# A nanobody against Pasteurella multocida ribonuclease HI

This site on ribonuclease HI from Pasteurella multocida poses a problem of mixed chemistry. Its loops present leucine, proline and phenylalanine alongside exposed backbone groups and a charged stretch of helix. A binder has to cover the nonpolar surface while finding partners for the polar groups it takes out of water.

All structures and outcomes here are computed, and none rests on a binding measurement.

Target sequence: MQKQIEIFTDGSCLGNPGPGGIGVLLRYKQHEKQISAGYFLTTNNRMELRAVIEALNTLKEPCSVTLHSDSQYMKNGITKWIFNWKKNNWKASTGKPVKNQDLWIQLDQAIQRHHINWQWVKGHSGHIENEICDQLAKAGAENPTLQDVGYQPE

Starting nanobody: QWQLVESGGGLVQAGGSLRLSCTASGFTLSKAINGWYRQTAGNEREWVAFINKGGNTAYADSVKGRFTISRDNAKNTVYLQMNSLKPEDTAVYYCATLSYELGGKPSWGQGTPVTVSS

Here is the predicted structure of the unmutated complex.
């Protein structure tokens, strides 16, 4: 039986594009882990994706994951766009790479290691876990130390 | 109440150097992320460099090794030292400050024009 993990994520970005950050809360039974990281130049959507990628990459074995996110961008990608993107070798209908292709490929690879039960929540619903992740993401954005490799400003 | 004022722009020959300054009044630059952007006619502003609260820096690939951002906290001033200038560096340069306390969008100066002649 796989471990049952709860994950809460948030991304934030100053300026957008600009300095951004991720916030993650992982819960296994009574144990919790928090992640906060900041990136010098990025976008809000990239931070939403990266928060989930980094959260899943901390798991050392296949898990059953309940993953909470308020990202409409990620919801649309996971539930609508990703199937055609994979069939079309991650190209848009214009023949150009899909936006944020690098992170979508990484996310797809990360979610395939686990059983993911997506919980799409409304933003700022008052849940303590979402508030913690919001604070972690903002703290990262206000003191970036990492580069978002693969982000190309337009 | 608060403002950012850029200075140090001008006309310079290719291969030359300029030092841009941006002085803040009404808030403390070291409590926020500070940066430089530039803009050519008909284009969106392009990021050039950032300096975080702790003094760590990041640069656009087009300026790495030629430009240096720094901050003097006593003068509440951020600098952009521009060396080995190229005609492609011709733009209006804007100082920016970003923090959630200031609303999460860049707070801009008025801009200082830089022209690099061949």

Numbering is sequential along each chain, not by an antibody scheme. Every swap is made in the binder, on the best design so far, called the parent sequence.

## CDR2 and the target's nonpolar loops

In trial 1, modelling of p.Phe50Met against the target places it level with the parent sequence. Methionine at this CDR2 position lies against target Pro19 and Phe40 as the ring does, suggesting that these contacts need no aromatic group. Binder Leu98 gains target Pro19, while binder Asn52 loses target Phe40. The swap is not kept.

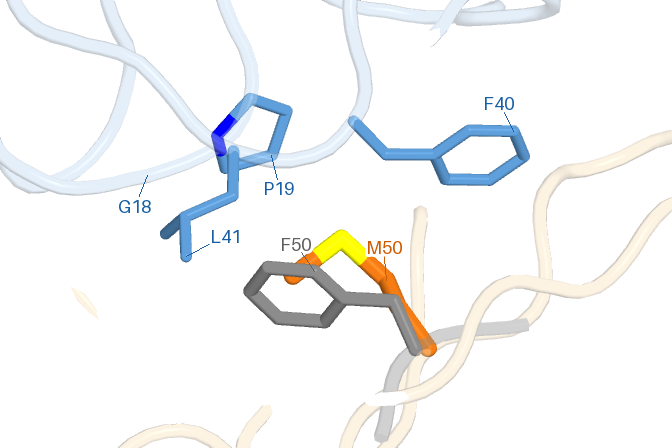
The p.Phe50Met swap beside target Pro19, Phe40 and Leu41, with the old side chain gray, the new one orange and target residues blue. Only one of the repeated predictions is pictured each time, with dashes for its possible hydrogen bonds; the description keeps to bonds found in a majority of the models.

Trial 2 pairs p.Ile33Tyr with p.Leu98Phe, which according to the prediction makes the binder far worse at holding the target. In the parent sequence, CDR1 Ile33 sits against target Pro19, Glu142 and Pro144, and CDR3 Leu98 meets target Leu14. The variant cannot be placed reliably. Crowding is plausible, but this trial cannot assign it to either swap.

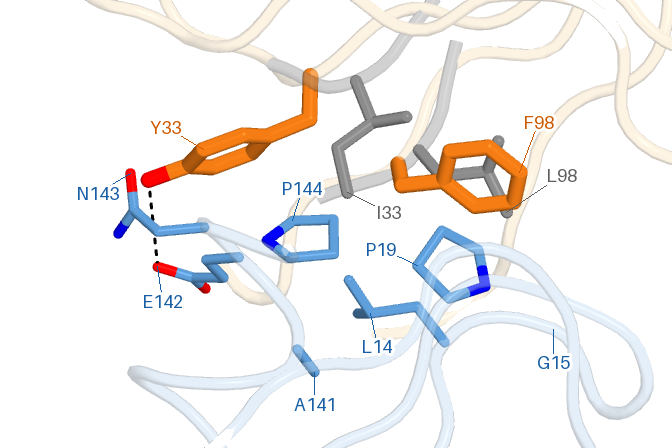
The p.Ile33Tyr and p.Leu98Phe swaps with target Leu14, Pro19, Glu142 and Pro144.

When p.Asn56Met goes into the binder in trial 3, predicted affinity falls steeply. Binder Asn56 only grazes target Phe40 and Thr145, yet the methionine variant has no dependable binding geometry. Such light contacts do not explain so large a loss.

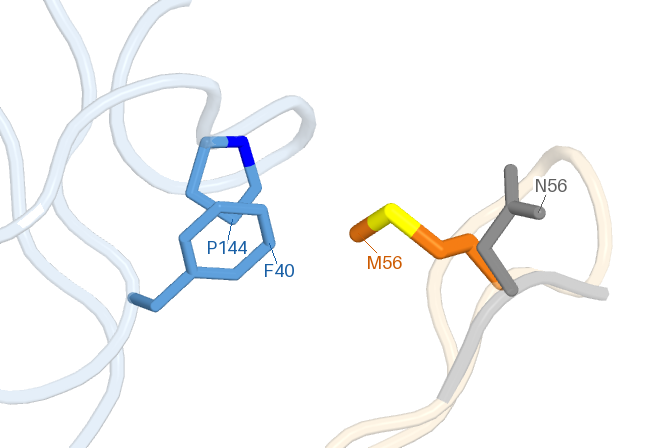
The p.Asn56Met swap near target Phe40 and Pro144, with the old binder overlaid on the new pose.

## CDR3 and CDR1 along the target helix

In trial 4, p.Tyr100Gln is predicted to reduce affinity greatly compared with the parent sequence. Binder Tyr100 hydrogen-bonds to target Ser12 and rests against target Leu14, Lys138, Ala141 and Glu142, while its backbone also bonds to that glutamate. The variant's placement is uncertain. Glutamine can form hydrogen bonds, but probably cannot replace a broad ring that spans loop and helix.

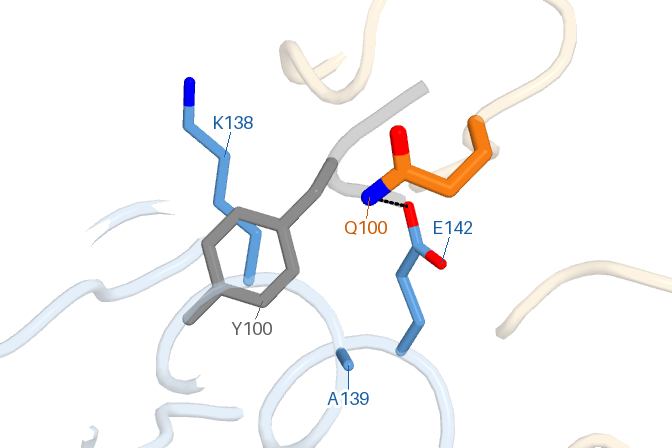
The p.Tyr100Gln swap with target Lys138, Ala139 and Glu142, the old binder superimposed on the new pose.

Trial 5 is mutant p.Ile33Arg; predicted binding is sharply diminished. Arginine could in principle pair with target Glu142, but no trustworthy complex emerges. A long, charged side chain may fit poorly where isoleucine meets the nonpolar rings of target Pro19 and Pro144.

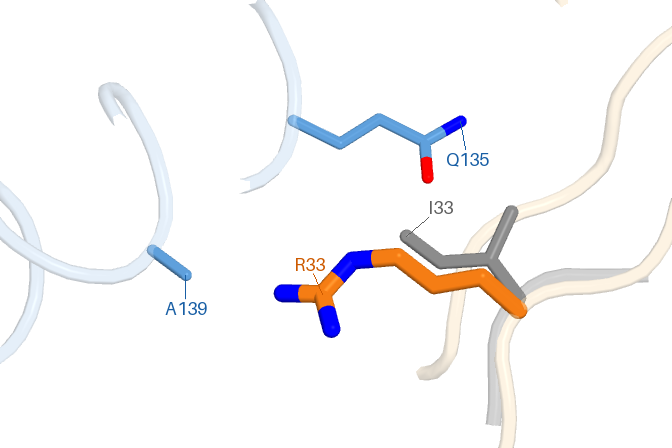
The p.Ile33Arg swap with target Gln135 and Ala139, the old binder overlaid on the new pose.

## Around target Pro19 and Asn143

In trial 6, modelling of p.Phe50Glu with p.Leu98Phe places the pair above the parent sequence. Binder Phe98 keeps leucine's contact with target Leu14 and extends to target Gly15 and Pro19. Binder Glu50 gives up that proline but still meets target Phe40, which binder Asn52 loses. The new ring may take over the covering of the proline, though neither swap can be credited alone. Both are carried forward.

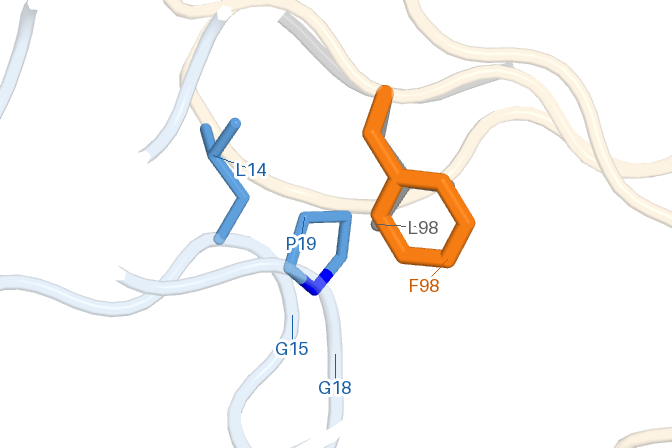
The p.Leu98Phe swap among target Leu14, Gly15, Gly18 and Pro19.

According to the prediction for trial 7, p.Asn52Gly makes the binder better at holding the target. Asparagine hydrogen-bonds to target Asn143 and the backbone of target Pro144, whereas glycine hardly reaches the surface. Its neighbours gain instead: binder Lys53 bonds backbone to backbone with target Glu142, the binder Gly54 backbone bonds to target Asn143, and binder Asn56 settles against target Phe40.

Removing the side chain seems to let CDR2 sit closer. That apparently outweighs two further losses, the contact of binder Ile33 with target Pro144 and the backbone bond from binder Tyr100 to target Glu142. Gly52 joins the parent sequence.

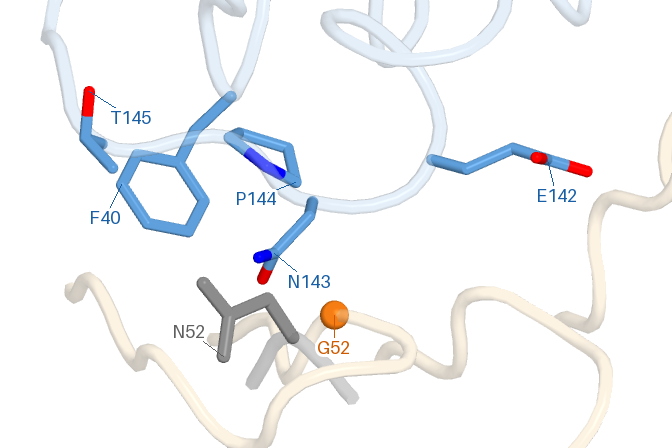
The p.Asn52Gly swap beside target Phe40, Glu142, Asn143 and Pro144.

When p.Gly54Asn goes into the binder in trial 8, computed affinity holds. Asparagine keeps the backbone bond to target Asn143 and adds packing and another hydrogen bond there, while the binder Tyr59 backbone bonds to target Gln147. Exposed hydrogen bonds often just replace bonds to water, which may be why these bring no clear gain. Gly54 stays.

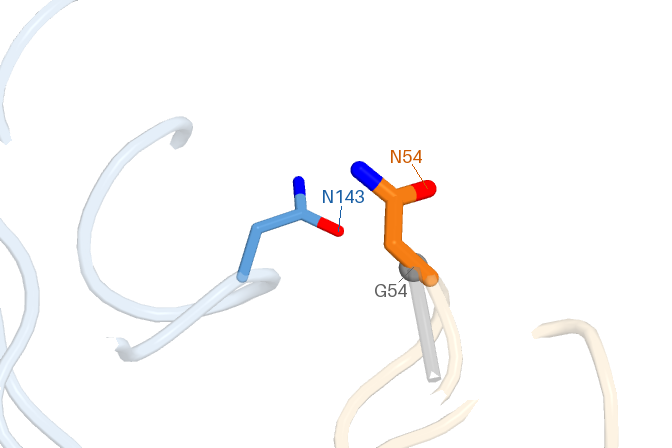
The p.Gly54Asn swap next to target Asn143.

## CDR1 and CDR2 around target Glu142

Trial 9 combines p.Ile33Val and p.Lys53Arg, which are predicted to preserve the affinity of the parent sequence. Valine still touches target Pro19 and Glu142, and arginine reproduces lysine's salt bridge, packing and backbone bond with that glutamate. Binder Tyr100 regains its backbone bond, but binder Asn56 loses target Phe40 and a hydrogen bond to the target Pro144 backbone. The pair is not adopted.

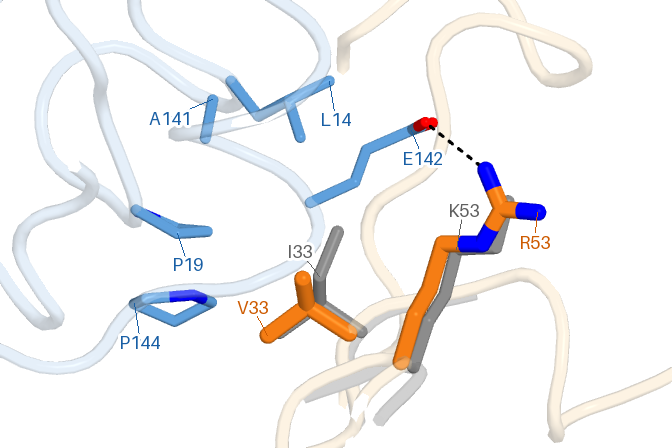
The p.Ile33Val and p.Lys53Arg swaps with target Pro19, Glu142 and Pro144.

Trial 10 is the double mutant p.Ile33Tyr with p.Ser99Met; modelled binding is greatly diminished. Binder Ser99 only brushes target Leu14, while binder Ile33 rests on target Pro19 and Glu142. Neither replacement can be positioned with confidence. Tyrosine at 33 is shared with trial 2, which casts suspicion on it without clearing the methionine.

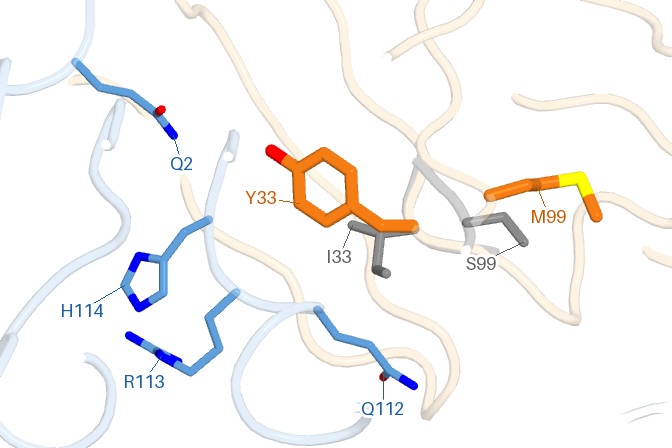
The p.Ile33Tyr and p.Ser99Met swaps with target Gln112, Arg113 and His114, the old binder overlaid on the new pose.

In trial 11, modelling of p.Gly52Ala with p.Lys53Pro places the pair far below the parent sequence, with no reliable pose. Proline cannot make lysine's salt bridge to target Glu142, lacks a backbone NH and restricts loop shape. Alanine adds bulk where glycine lightly touches target Glu142 and Pro144. Either could disturb CDR2.

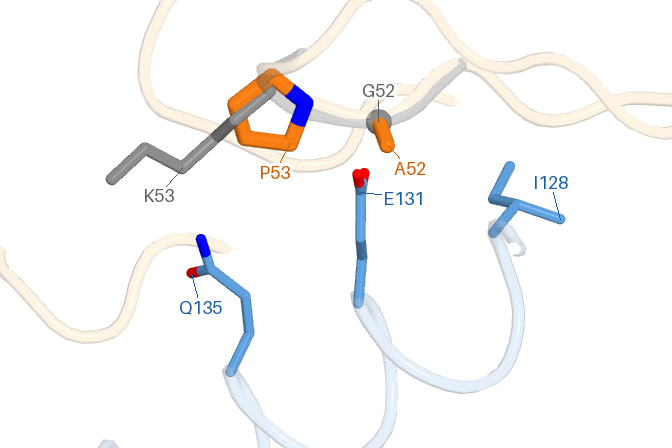
The p.Gly52Ala and p.Lys53Pro swaps with target Ile128, Glu131 and Gln135, the old binder superimposed on the new pose.

## The surface at target Leu14 and Pro19

According to the prediction for trial 12, p.Phe98Met makes the binder worse at holding the target. Methionine reaches target Leu14 and Pro19 but misses target Gly15, and the return of the binder Tyr100 backbone bond does not compensate. Glycine leaves its backbone exposed, and a flat ring probably covers it better than a flexible chain.

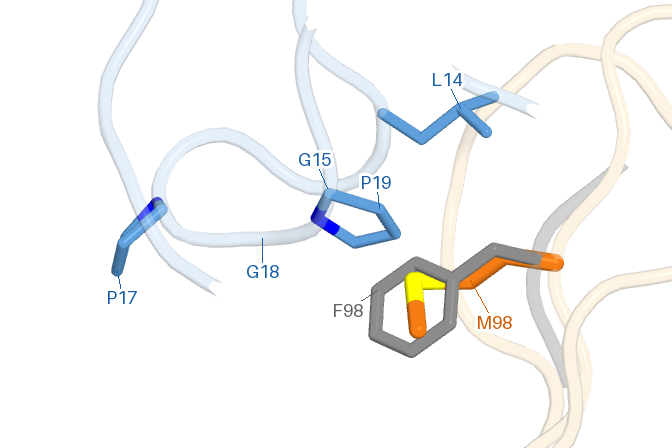
The p.Phe98Met swap among target Leu14, Gly15 and Pro19.

With p.Ile33Phe in the binder for trial 13, expected affinity drops sharply. Isoleucine's contacts with target Pro19 and Glu142 give way to an uncertain pose. Since this lone swap keeps the position nonpolar, size or shape is the likely problem, consistent with the arginine and tyrosine variants.

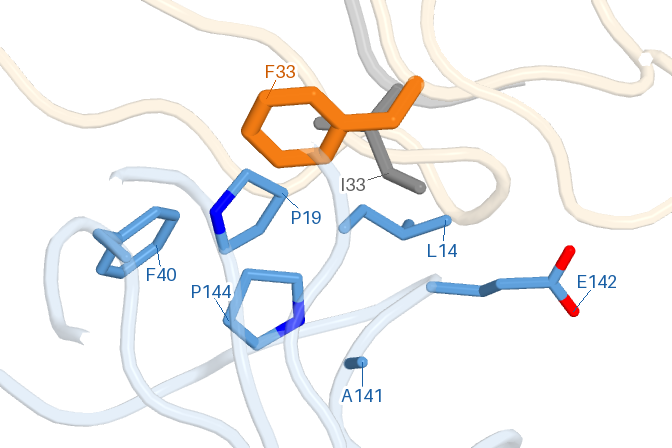
The p.Ile33Phe swap with target Pro19, Phe40, Glu142 and Pro144.

## Across the CDR2 and CDR3 contacts

In trial 14, p.Gly54Gln with p.Asn56Met is predicted to reduce affinity far below that of the parent sequence. Binder Gln54 loses the backbone bond to target Asn143. Binder Met56 touches target Phe40 and Thr145 but gives up asparagine's bond to the target Pro144 backbone, and binder Lys53 loses its backbone bond too. New contacts from binder Glu44 and Tyr59 to target Glu154 and Gln147, respectively, seem a poor exchange for this network.

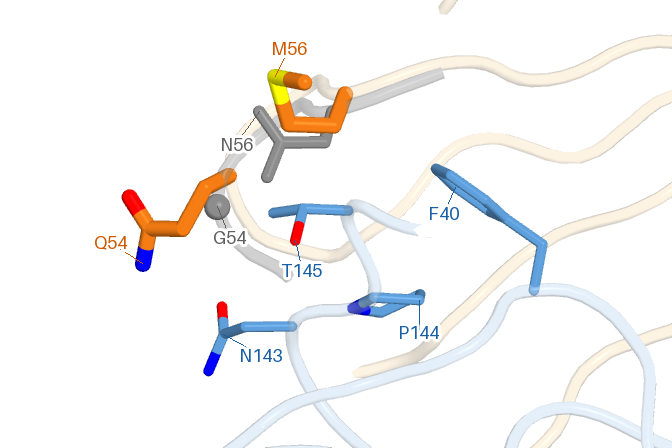
The p.Gly54Gln and p.Asn56Met swaps beside target Phe40, Asn143, Pro144 and Thr145.

Trial 15 is mutant p.Tyr100Lys; computed binding is severely diminished. Lysine forms a salt bridge with target Glu142 but abandons target Ser12, Leu14, Lys138 and Ala141. Binder Lys53 and Gly54 also lose their backbone bonds. One added charge pair and some scattered new packing apparently cannot stand in for tyrosine's ring and hydroxyl.

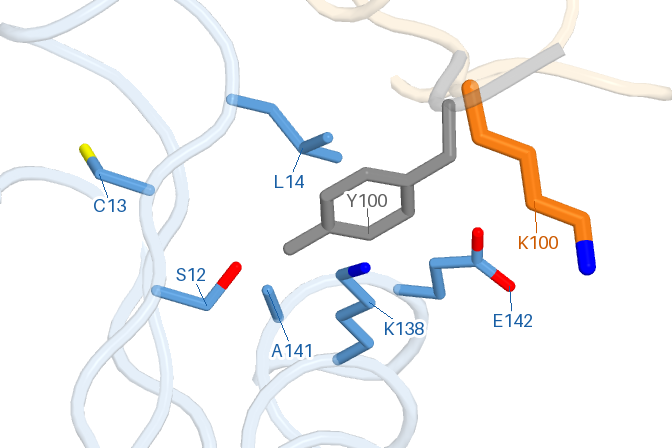
The p.Tyr100Lys swap with target Ser12, Leu14, Lys138, Ala141 and Glu142.

In trial 16, modelling of p.Glu50Val places it far below the parent sequence. Both side chains touch target Phe40, so the direct contact does not explain the gap. Despite gains elsewhere, binder Lys53 and Gly54 lose their backbone bonds and binder Asn56 leaves target Phe40. Valine branches next to the backbone, unlike phenylalanine, methionine or glutamate, and may shift CDR2.

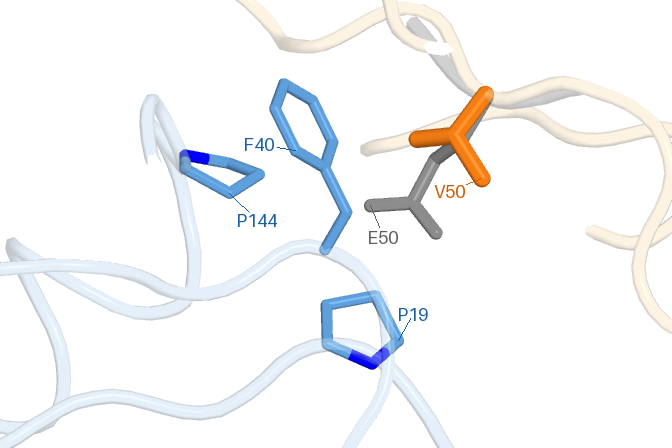
The p.Glu50Val swap near target Pro19, Phe40 and Pro144.

Trial 17 joins p.Thr57Gln to p.Pro106Leu, which according to the prediction leaves the binder much worse at holding the target. Binder Thr57 skims target Phe40, and binder Pro106 lies against target Gly15. The variant has no convincing placement. Losing proline may loosen CDR3, but the two effects cannot be separated.

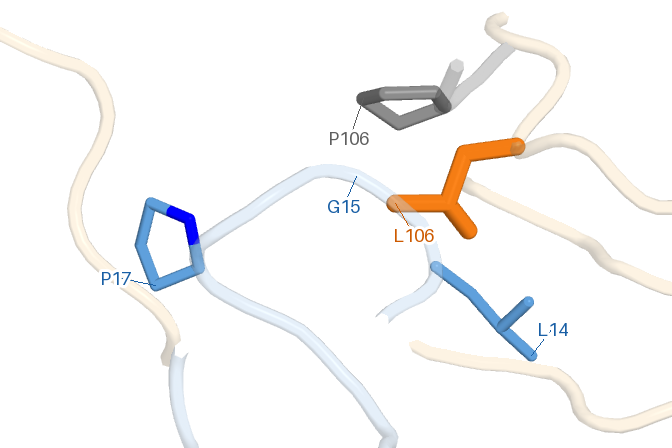
The p.Pro106Leu swap with target Leu14, Gly15 and Pro17.

## CDR1 against target Pro19 and Glu142

When p.Ile33Val goes in alone in trial 18, predicted affinity rises slightly. Valine keeps the contacts with target Pro19 and Glu142 using one carbon fewer. It may fit more easily, although the unchanged contacts do not establish why. The level result of trial 9 hints that binder Arg53 offsets this small benefit. Val33 is kept.

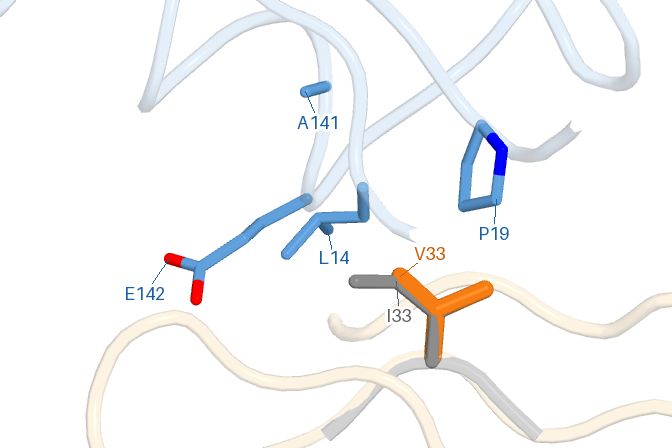
The p.Ile33Val swap beside target Leu14, Pro19, Ala141 and Glu142.

## The whole interface

The best design carries p.Ile33Val, p.Phe50Glu, p.Asn52Gly and p.Leu98Phe. It is predicted to bind far better than the starting nanobody, and its interface is modelled with confidence.

Final sequence: QWQLVESGGGLVQAGGSLRLSCTASGFTLSKAVNGWYRQTAGNEREWVAEIGKGGNTAYADSVKGRFTISRDNAKNTVYLQMNSLKPEDTAVYYCATFSYELGGKPSWGQGTPVTVSS

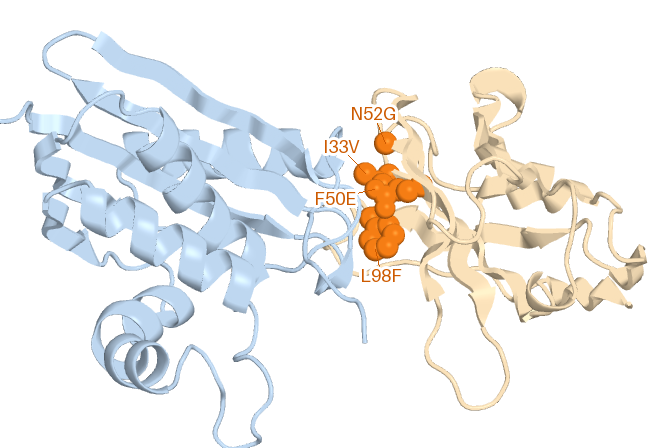
The final complex, with the target pale blue, the binder pale orange and side chains that differ from the start as orange spheres.

The predictions favor two aromatic residues in the binder's CDR3. Tyr100 links target Ser12 and Leu14 to the helix, and Phe98 covers target Leu14, Gly15 and Pro19. Binder position 33 does best with a compact nonpolar side chain, valine slightly ahead of isoleucine. Binder Trp47 on target Leu41 and the backbone bond from binder Gly104 to target Gly15 also persist, though neither position is varied.

In CDR2, they favor glycine at 52, a positive side chain at 53 for target Glu142, and backbone bonds from 53 and 54 to target Glu142 and Asn143. Binder position 54 accepts glycine or asparagine, while binder Glu50 and Asn56 lie against target Phe40.

They argue against aromatic residues or arginine at binder position 33, valine at 50, methionine at 56 or 98, and glutamine or lysine at 100. Proline at 53, glutamine at 54 and leucine at 106 are suspect, but only from paired swaps. Overall, the modelled target prefers broad rings from CDR3 and a close, hydrogen-bonded CDR2 backbone to extra contacts at the edges of the site.